Engineer: The target is a DUF6630 domain-containing protein, or possibly one domain of it.

Its sequence: MTDRPASASASAPAARALAELAELLAPGRAAVAEEALFAYDDPDAYVRTHATRLDRRGIDAPIENLAWIALVDALTAQGLLAEVDWKEGGDEIRRQLRGLESRPTVDPWSLAGPEDSDGTDAEPLDTAAFLNEAGRLHLELGVALAVLDIESDCYPLVCFPARRAGELTPLAGRAGFYAAVLGSDGL

The starting minibinder, two helices joined by a loop: MEEPITEEEYLAFRAELNAFMRRQLANPSTSDATRAEYERLDRREDEALRRYRILRALRRRAR

Here is the predicted structure of the unmutated complex.
Amino acid sequence: MTDRPASASASAPAARALAELAELLAPGRAAVAEEALFAYDDPDAYVRTHATRLDRRGIDAPIENLAWIALVDALTAQGLLAEVDWKEGGDEIRRQLRGLESRPTVDPWSLAGPEDSDGTDAEPLDTAAFLNEAGRLHLELGVALAVLDIESDCYPLVCFPARRAGELTPLAGRAGFYAAVLGSDGL
Amino acid sequence: MEEPITEEEYLAFRAELNAFMRRQLANPSTSDATRAEYERLDRREDEALRRYRILRALRRRAR
Repeated sequence: MTDRPASASASAPAARALAELAELLAPGRAAVAEEALFAYDDPDAYVRTHATRLDRRGIDAPIENLAWIALVDALTAQGLLAEVDWKEGGDEIRRQLRGLESRPTVDPWSLAGPEDSDGTDAEPLDTAAFLNEAGRLHLELGVALAVLDIESDCYPLVCFPARRAGELTPLAGRAGFYAAVLGSDGL
Repeated sequence: MEEPITEEEYLAFRAELNAFMRRQLANPSTSDATRAEYERLDRREDEALRRYRILRALRRRAR
């Protein structure tokens, strides 16, 4: 074996980006970054340690995006992430987002007219439209509502300060993943 | 009857559906054309998953 460790920058940049994302989304909660980096550094051990939770996701062995899944699960454990179905109705989405510890202090839907939704299951395109509008309303209150894309039929959703909205997508990209602030393109 | 596909081929179809949904989340559309495209991509991803599972089953038996 040669003495050429991968440059610290080659594997360290992705790990540093993941840790910076965790701090952005969960300021002062070191456990979030620690869990994501655990999955990054030792995916076999992470799968053994979190076997029950990962089994509910159908994960029984290391997968390529395991560190990203770990970030989502760690944020969920802190009350900072809501994972909604692609077909989720507006009433349930509002309920989950209103439960986040990172939610805006003013209810975003107080900015909209009276809500006429009936809470029935939505089609995926209706759910996407609802979430885009939700993002716009959060931004009006200085909060970025964002999705962490885990390439599944769900939307892992987080809130963080809108003044830092521009940091999210580049950080996720440097970690090898995709995340986006919702509702920003309609400005 | 159905021809199996590799994991890489399946993941390409899944990535296309995911990319479409990302675009809808960023810039939603209610048009009939958009709905038809969603349904086409969704069916295609479902068929791809089934064909990939056939390949996995064949490889398991070959061992």

What is the site like?

Analyst: The structures and binding effects here are predictions from computer models, not measurements. The target offers nonpolar surfaces at Trp86, Pro124, Leu125, Ala128 and Tyr155, beside an acidic stretch from Asp149 to Asp153. Each mutant is built on and compared with the incumbent, the best design so far.

Engineer: Say what L25I+R35Y does to the interaction.

Analyst: It is predicted to loosen it greatly, leaving no reliable pose. In the incumbent, Leu25 on the first helix nestles among the target's Ala128, Leu131, Val147, Tyr155 and Leu182, while Arg35 on the second touches target Leu125. Isoleucine's branching may fit poorly, but either change could be responsible.

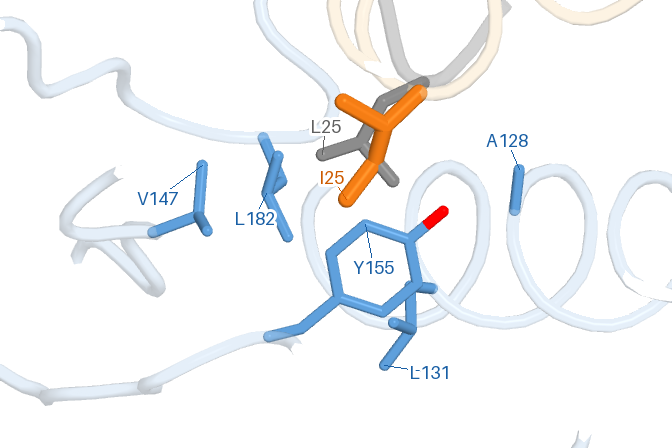
L25I, with the old side chain gray, the new one orange, and target residues including Ala128 and Tyr155 blue. In every panel, a dashed line is a polar contact in that particular model; the description keeps to bonds found in a majority of the models.

Engineer: Any binding benefit from N18W+Y38G?

Analyst: None, it's a large predicted liability. Binder Trp18 gains a hydrogen bond to target Asp149, but Gly38 gives up the tyrosine's contacts with target Pro124 and Leu125. The binder shifts, and its Arg22 loses a salt bridge to Asp149. Removing the ring plausibly costs more than tryptophan adds.

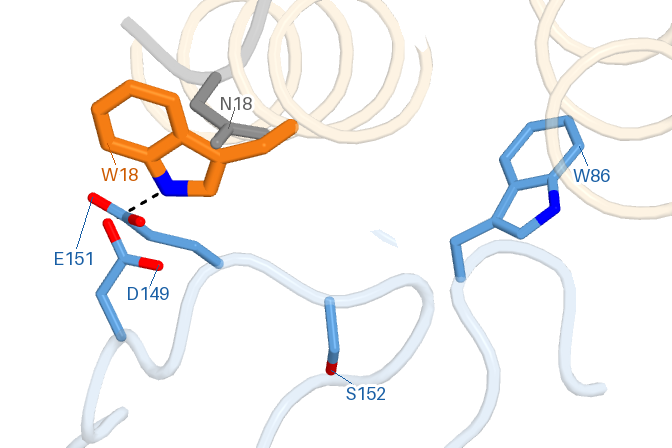
N18W beside target Trp86, Asp149, Glu151 and Ser152.

Engineer: With R22E+L25F, does the binder become less sticky?

Analyst: Yes, far less in the prediction, with no dependable placement. Binder Arg22 pairs with target Asp149, so glutamate would probably replace attraction with repulsion. The larger Phe25 may contribute too.

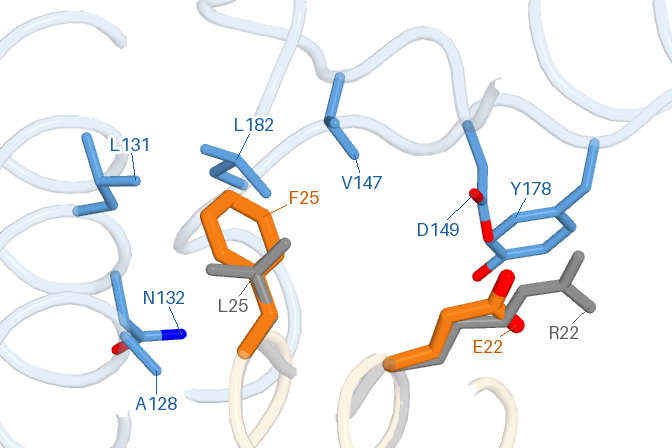
R22E+L25F laid onto the earlier pose, near target Asp149, Ala128 and Leu182.

Engineer: What does M21K+E45Q do?

Analyst: It tightens the modelled interaction and becomes the incumbent. Binder Met21 lies against target Trp86, Pro124 and Leu125. Lys21 instead touches Trp86 and Tyr155 and hydrogen-bonds to the backbone of target Ser152 and Cys154. On the second helix, Gln45 hydrogen-bonds to target Trp86 and Asp153, where glutamate has no lasting contact. Both changes make the binder less negative, which may suit this acidic stretch. The pose also shifts, bringing binder Phe20 onto Trp86.

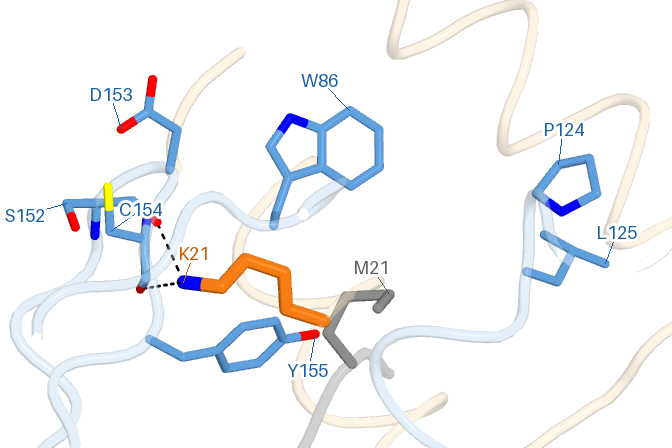
M21K among target Trp86, Ser152, Cys154 and Tyr155.

Engineer: Does binding benefit from L25F+Y38V+R56Y?

Analyst: No, it is predicted to suffer. Binder Phe25 keeps much the same neighbours as leucine, but Val38 retains only target Trp86, dropping Lys87, Pro124 and Leu125. Tyr56, late in the second helix, forfeits arginine's salt bridges to target Asp55 and Asp60. Either loss could outweigh a new bridge from binder Arg59 to Asp60.

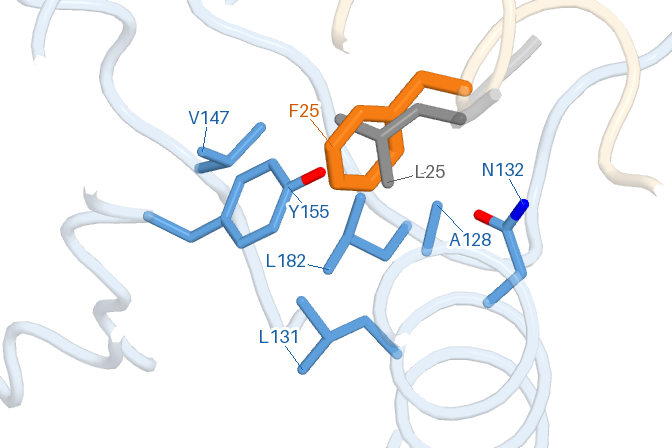
L25F beside target Ala128, Leu131, Tyr155 and Leu182.

Engineer: Is D42W+R63L less sticky?

Analyst: Yes, much less, by prediction. Binder Asp42 on the second helix pairs with target Lys87, and the terminal Arg63 with target Asp60. Both salt bridges disappear. Trp42 reaches target Trp86 and Asp153, but the pose shifts and binder Leu17 leaves those same residues, so the added bulk seems a poor trade.

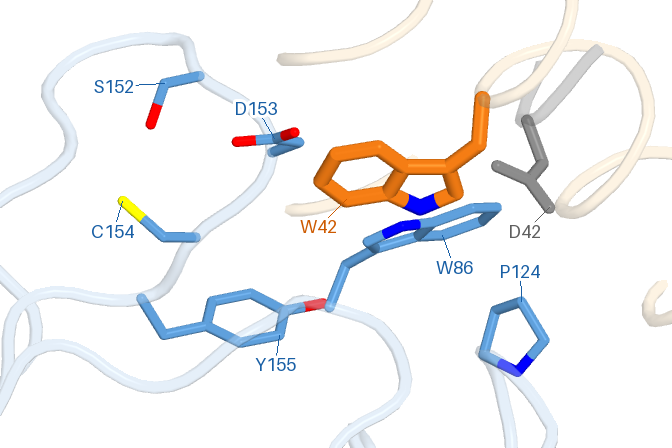
D42W near target Trp86 and Asp153, with the old binder laid onto the new pose.

Engineer: Say how Q24R+S31T+A57Y affects the interaction.

Analyst: The model has it loosening. Binder Gln24 only grazes the target, whereas Arg24 forms a salt bridge with target Asp126. Binder positions 31 and 57 make no steady contact before or after, and binder Asn18 swaps one hydrogen bond for another. The contacts don't explain the decline.

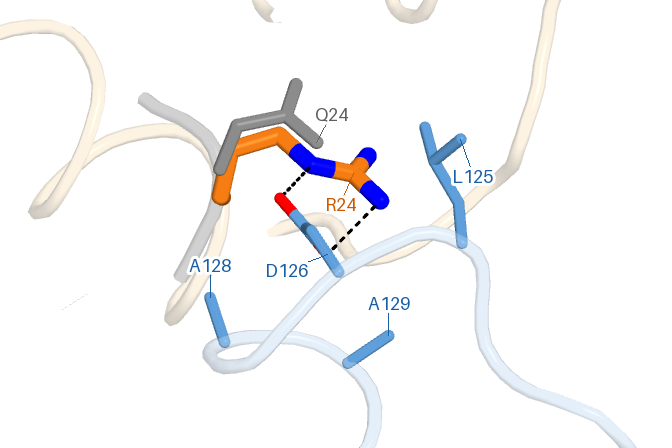
Q24R near target Leu125 and Asp126.

Engineer: Any gain from L25W+R35Y+R60K?

Analyst: None, it's a severe predicted liability, with no credible pose. Tryptophan may overfill the hollow that binder Leu25 occupies by target Ala128 and Tyr155. But R35Y, beside target Leu125, also accompanies the earlier loss of pose and remains a suspect. Binder Arg60 only brushes target Asp55, so it has little contact to lose.

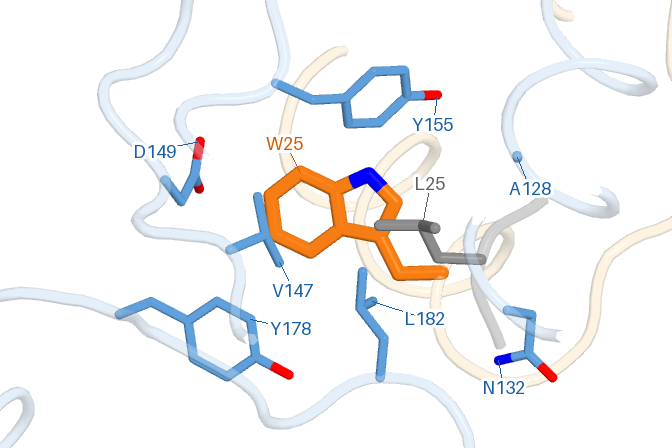
L25W among target Ala128, Val147, Tyr155 and Leu182.

Engineer: Does R22E+L25E+R60V make it less sticky?

Analyst: Yes, the prediction is far weaker and offers no trustworthy pose. Binder Glu22 would face target Asp149, and Glu25 would bring a charge into a nonpolar hollow. Both probably cost more than changing the peripheral Arg60.

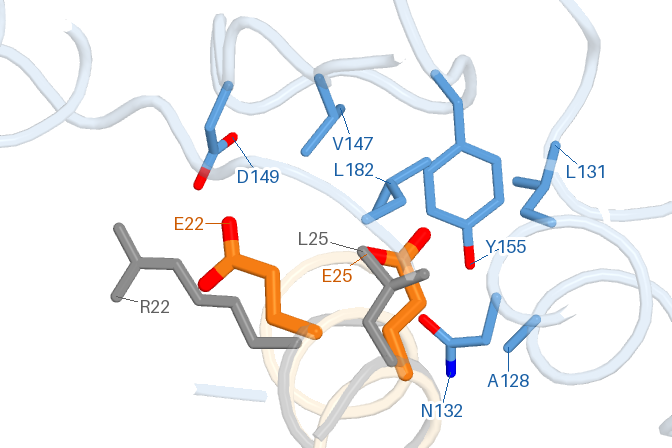
R22E+L25E laid onto the earlier pose, near target Asp149 and Tyr155.

Engineer: What does K21M+Y38F+Q45Y do to the interaction?

Analyst: Nothing notable; it is predicted to hold, and the incumbent stays. Binder Met21 loses lysine's backbone hydrogen bonds but lies along target Ser152 through Tyr155. Phe38 keeps tyrosine's partners, and Tyr45 still touches target Trp86 and hydrogen-bonds to Asp153. Lysine's bonds thus appear dispensable in this combination.

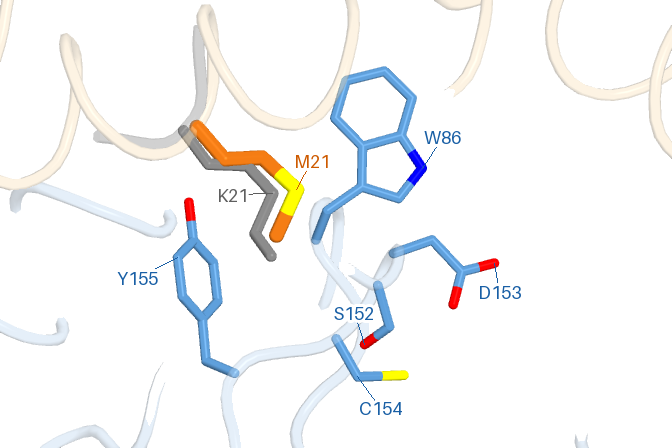
K21M beside target Trp86, Ser152, Asp153, Cys154 and Tyr155.

Engineer: Any benefit from Q24F+T30K+T34R?

Analyst: No, a large computed setback. Binder Phe24 meets target Ala128, Lys30 in the loop keeps threonine's contact with target Leu125, and Arg34 loses a faint one. Farther off, binder Tyr52 loses its hydrogen bond to target Gly58's backbone. These modest differences don't account for so large a drop.

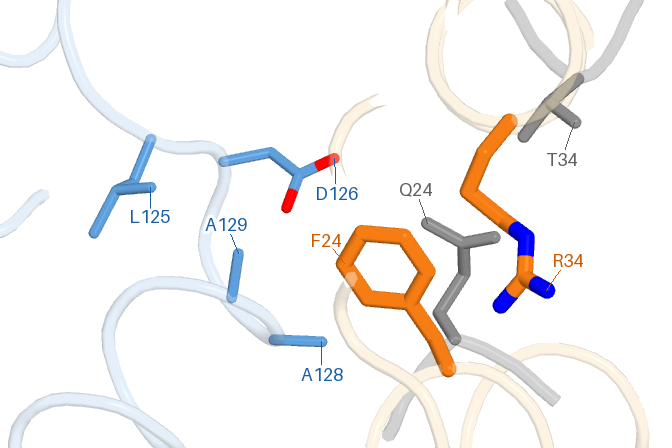
Q24F+T34R near target Leu125 and Ala128.

Engineer: With Y38F+A48V+L55M, is the binder less sticky?

Analyst: No, it is predicted to be stickier, and becomes the incumbent. Binder Phe38 covers target Trp86, Lys87, Pro124 and Leu125 just as tyrosine does, suggesting the hydroxyl is unnecessary. Val48 and Met55 on the second helix, like the residues they replace, make no steady target contact. Binder Arg59 gains a salt bridge to target Asp60. No single change can take the credit, especially as Y38F also appears in a neutral mutant.

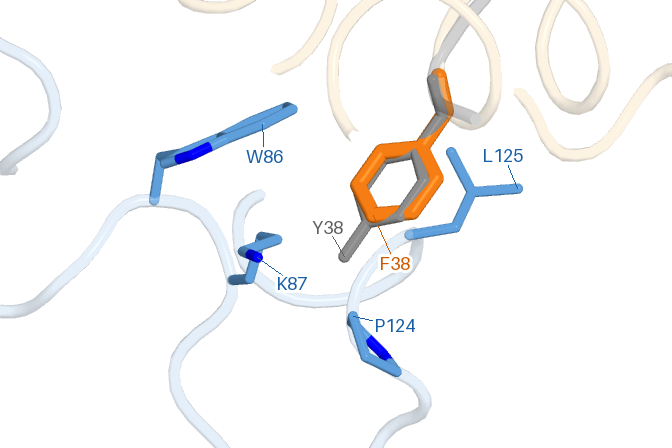
Y38F against target Trp86, Lys87, Pro124 and Leu125.

Engineer: Say what K21F+F38W+Q45K does.

Analyst: It sharply loosens the predicted interaction, and no convincing pose emerges. All three binder positions touch target Trp86. Bulkier residues at 21 and 38 may crowd it, and Lys45 may not reproduce glutamine's hydrogen bonds to Trp86 and Asp153.

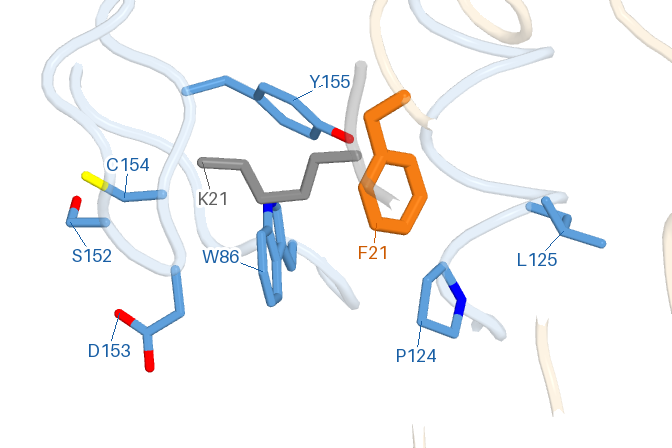
K21F near target Trp86, Ser152 and Tyr155.

Engineer: Does L17A+R35A help binding?

Analyst: No, it is predicted to hurt badly. Binder Leu17 rests against target Trp86 and Asp153, which alanine no longer reaches. In this incumbent, Arg35 forms a salt bridge with target Glu123 and leans on Leu125, while Ala35 only skims Leu125. Length probably matters at one or both positions.

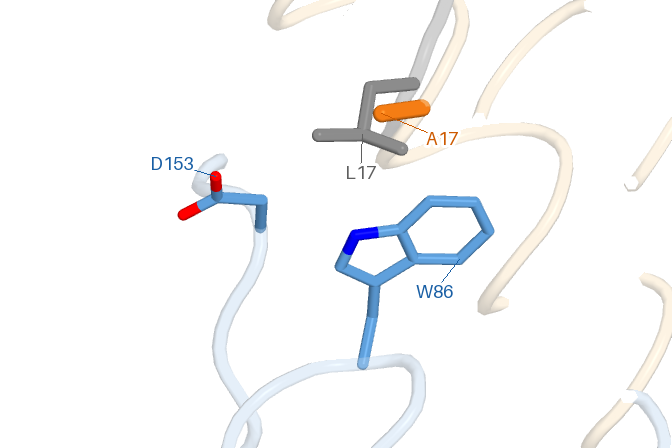
L17A beside target Trp86 and Asp153.

Engineer: Does R22S+L25F+P28G leave it less sticky?

Analyst: Yes, far less in the model. Binder Ser22 loses arginine's hold on target Asp149 and Tyr178, and Gly28 loses proline's contact with target Ala129, perhaps also making the loop floppier. Phe25 touches more of the target than leucine, including Leu131 and Leu182, without rescuing the mutant.

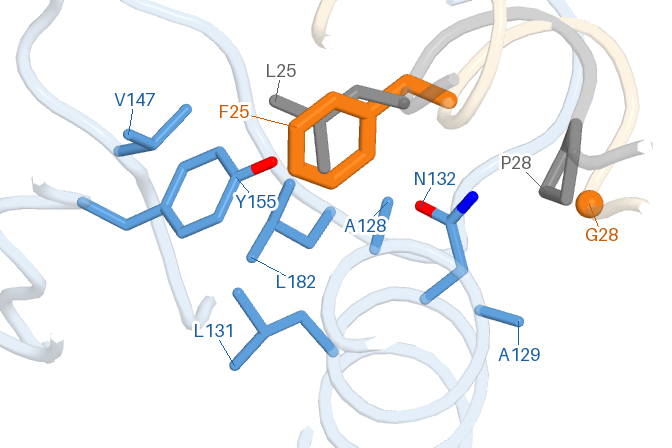
L25F+P28G near target Ala128, Ala129, Leu131 and Leu182.

Engineer: Which design is best overall?

Analyst: The one carrying M21K+Y38F+E45Q+A48V+L55M, with a confidently modelled interface and far better predicted binding than the start.

Its sequence: MEEPITEEEYLAFRAELNAFKRRQLANPSTSDATRAEFERLDRRQDEVLRRYRIMRALRRRAR

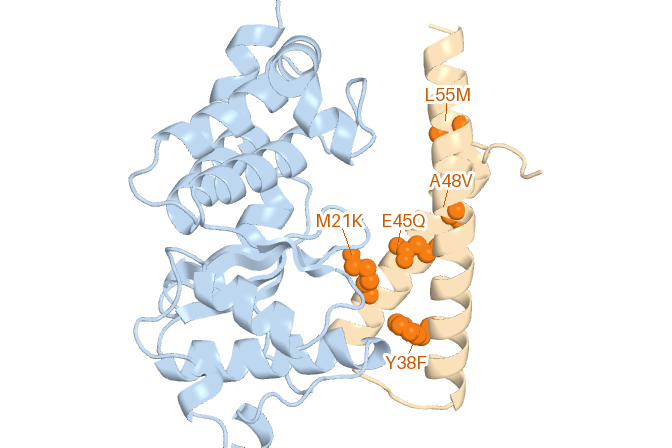
The final complex, with the target pale blue, the binder pale orange and side chains that differ from the start as orange spheres.

Engineer: What does this target want from a binder?

Analyst: The predictions favor surrounding target Trp86 with binder Leu17, Phe20 and a phenylalanine or tyrosine at 38, which also covers target Pro124 and Leu125. Nearby, they favor a long, flexible residue at 21 and a neutral hydrogen-bonding one at 45. Lysine with glutamine does about as well as methionine with tyrosine, the latter alongside Y38F. Leucine remains the favored fit at 25, against target Ala128 and Tyr155.

They also favor matched charges: binder Arg22 with target Asp149, Arg35 with Glu123, Asp42 with Lys87, and Arg56, Arg59 and Arg63 with Asp55 or Asp60.

Since the changes come in groups, individual blame is uncertain, but the predictions argue against losing those pairs, shrinking binder residues 17 or 38, or putting an acid at 22 or 25. Extra bulk deserves caution too, because a side chain can gain contacts while predicted binding falls.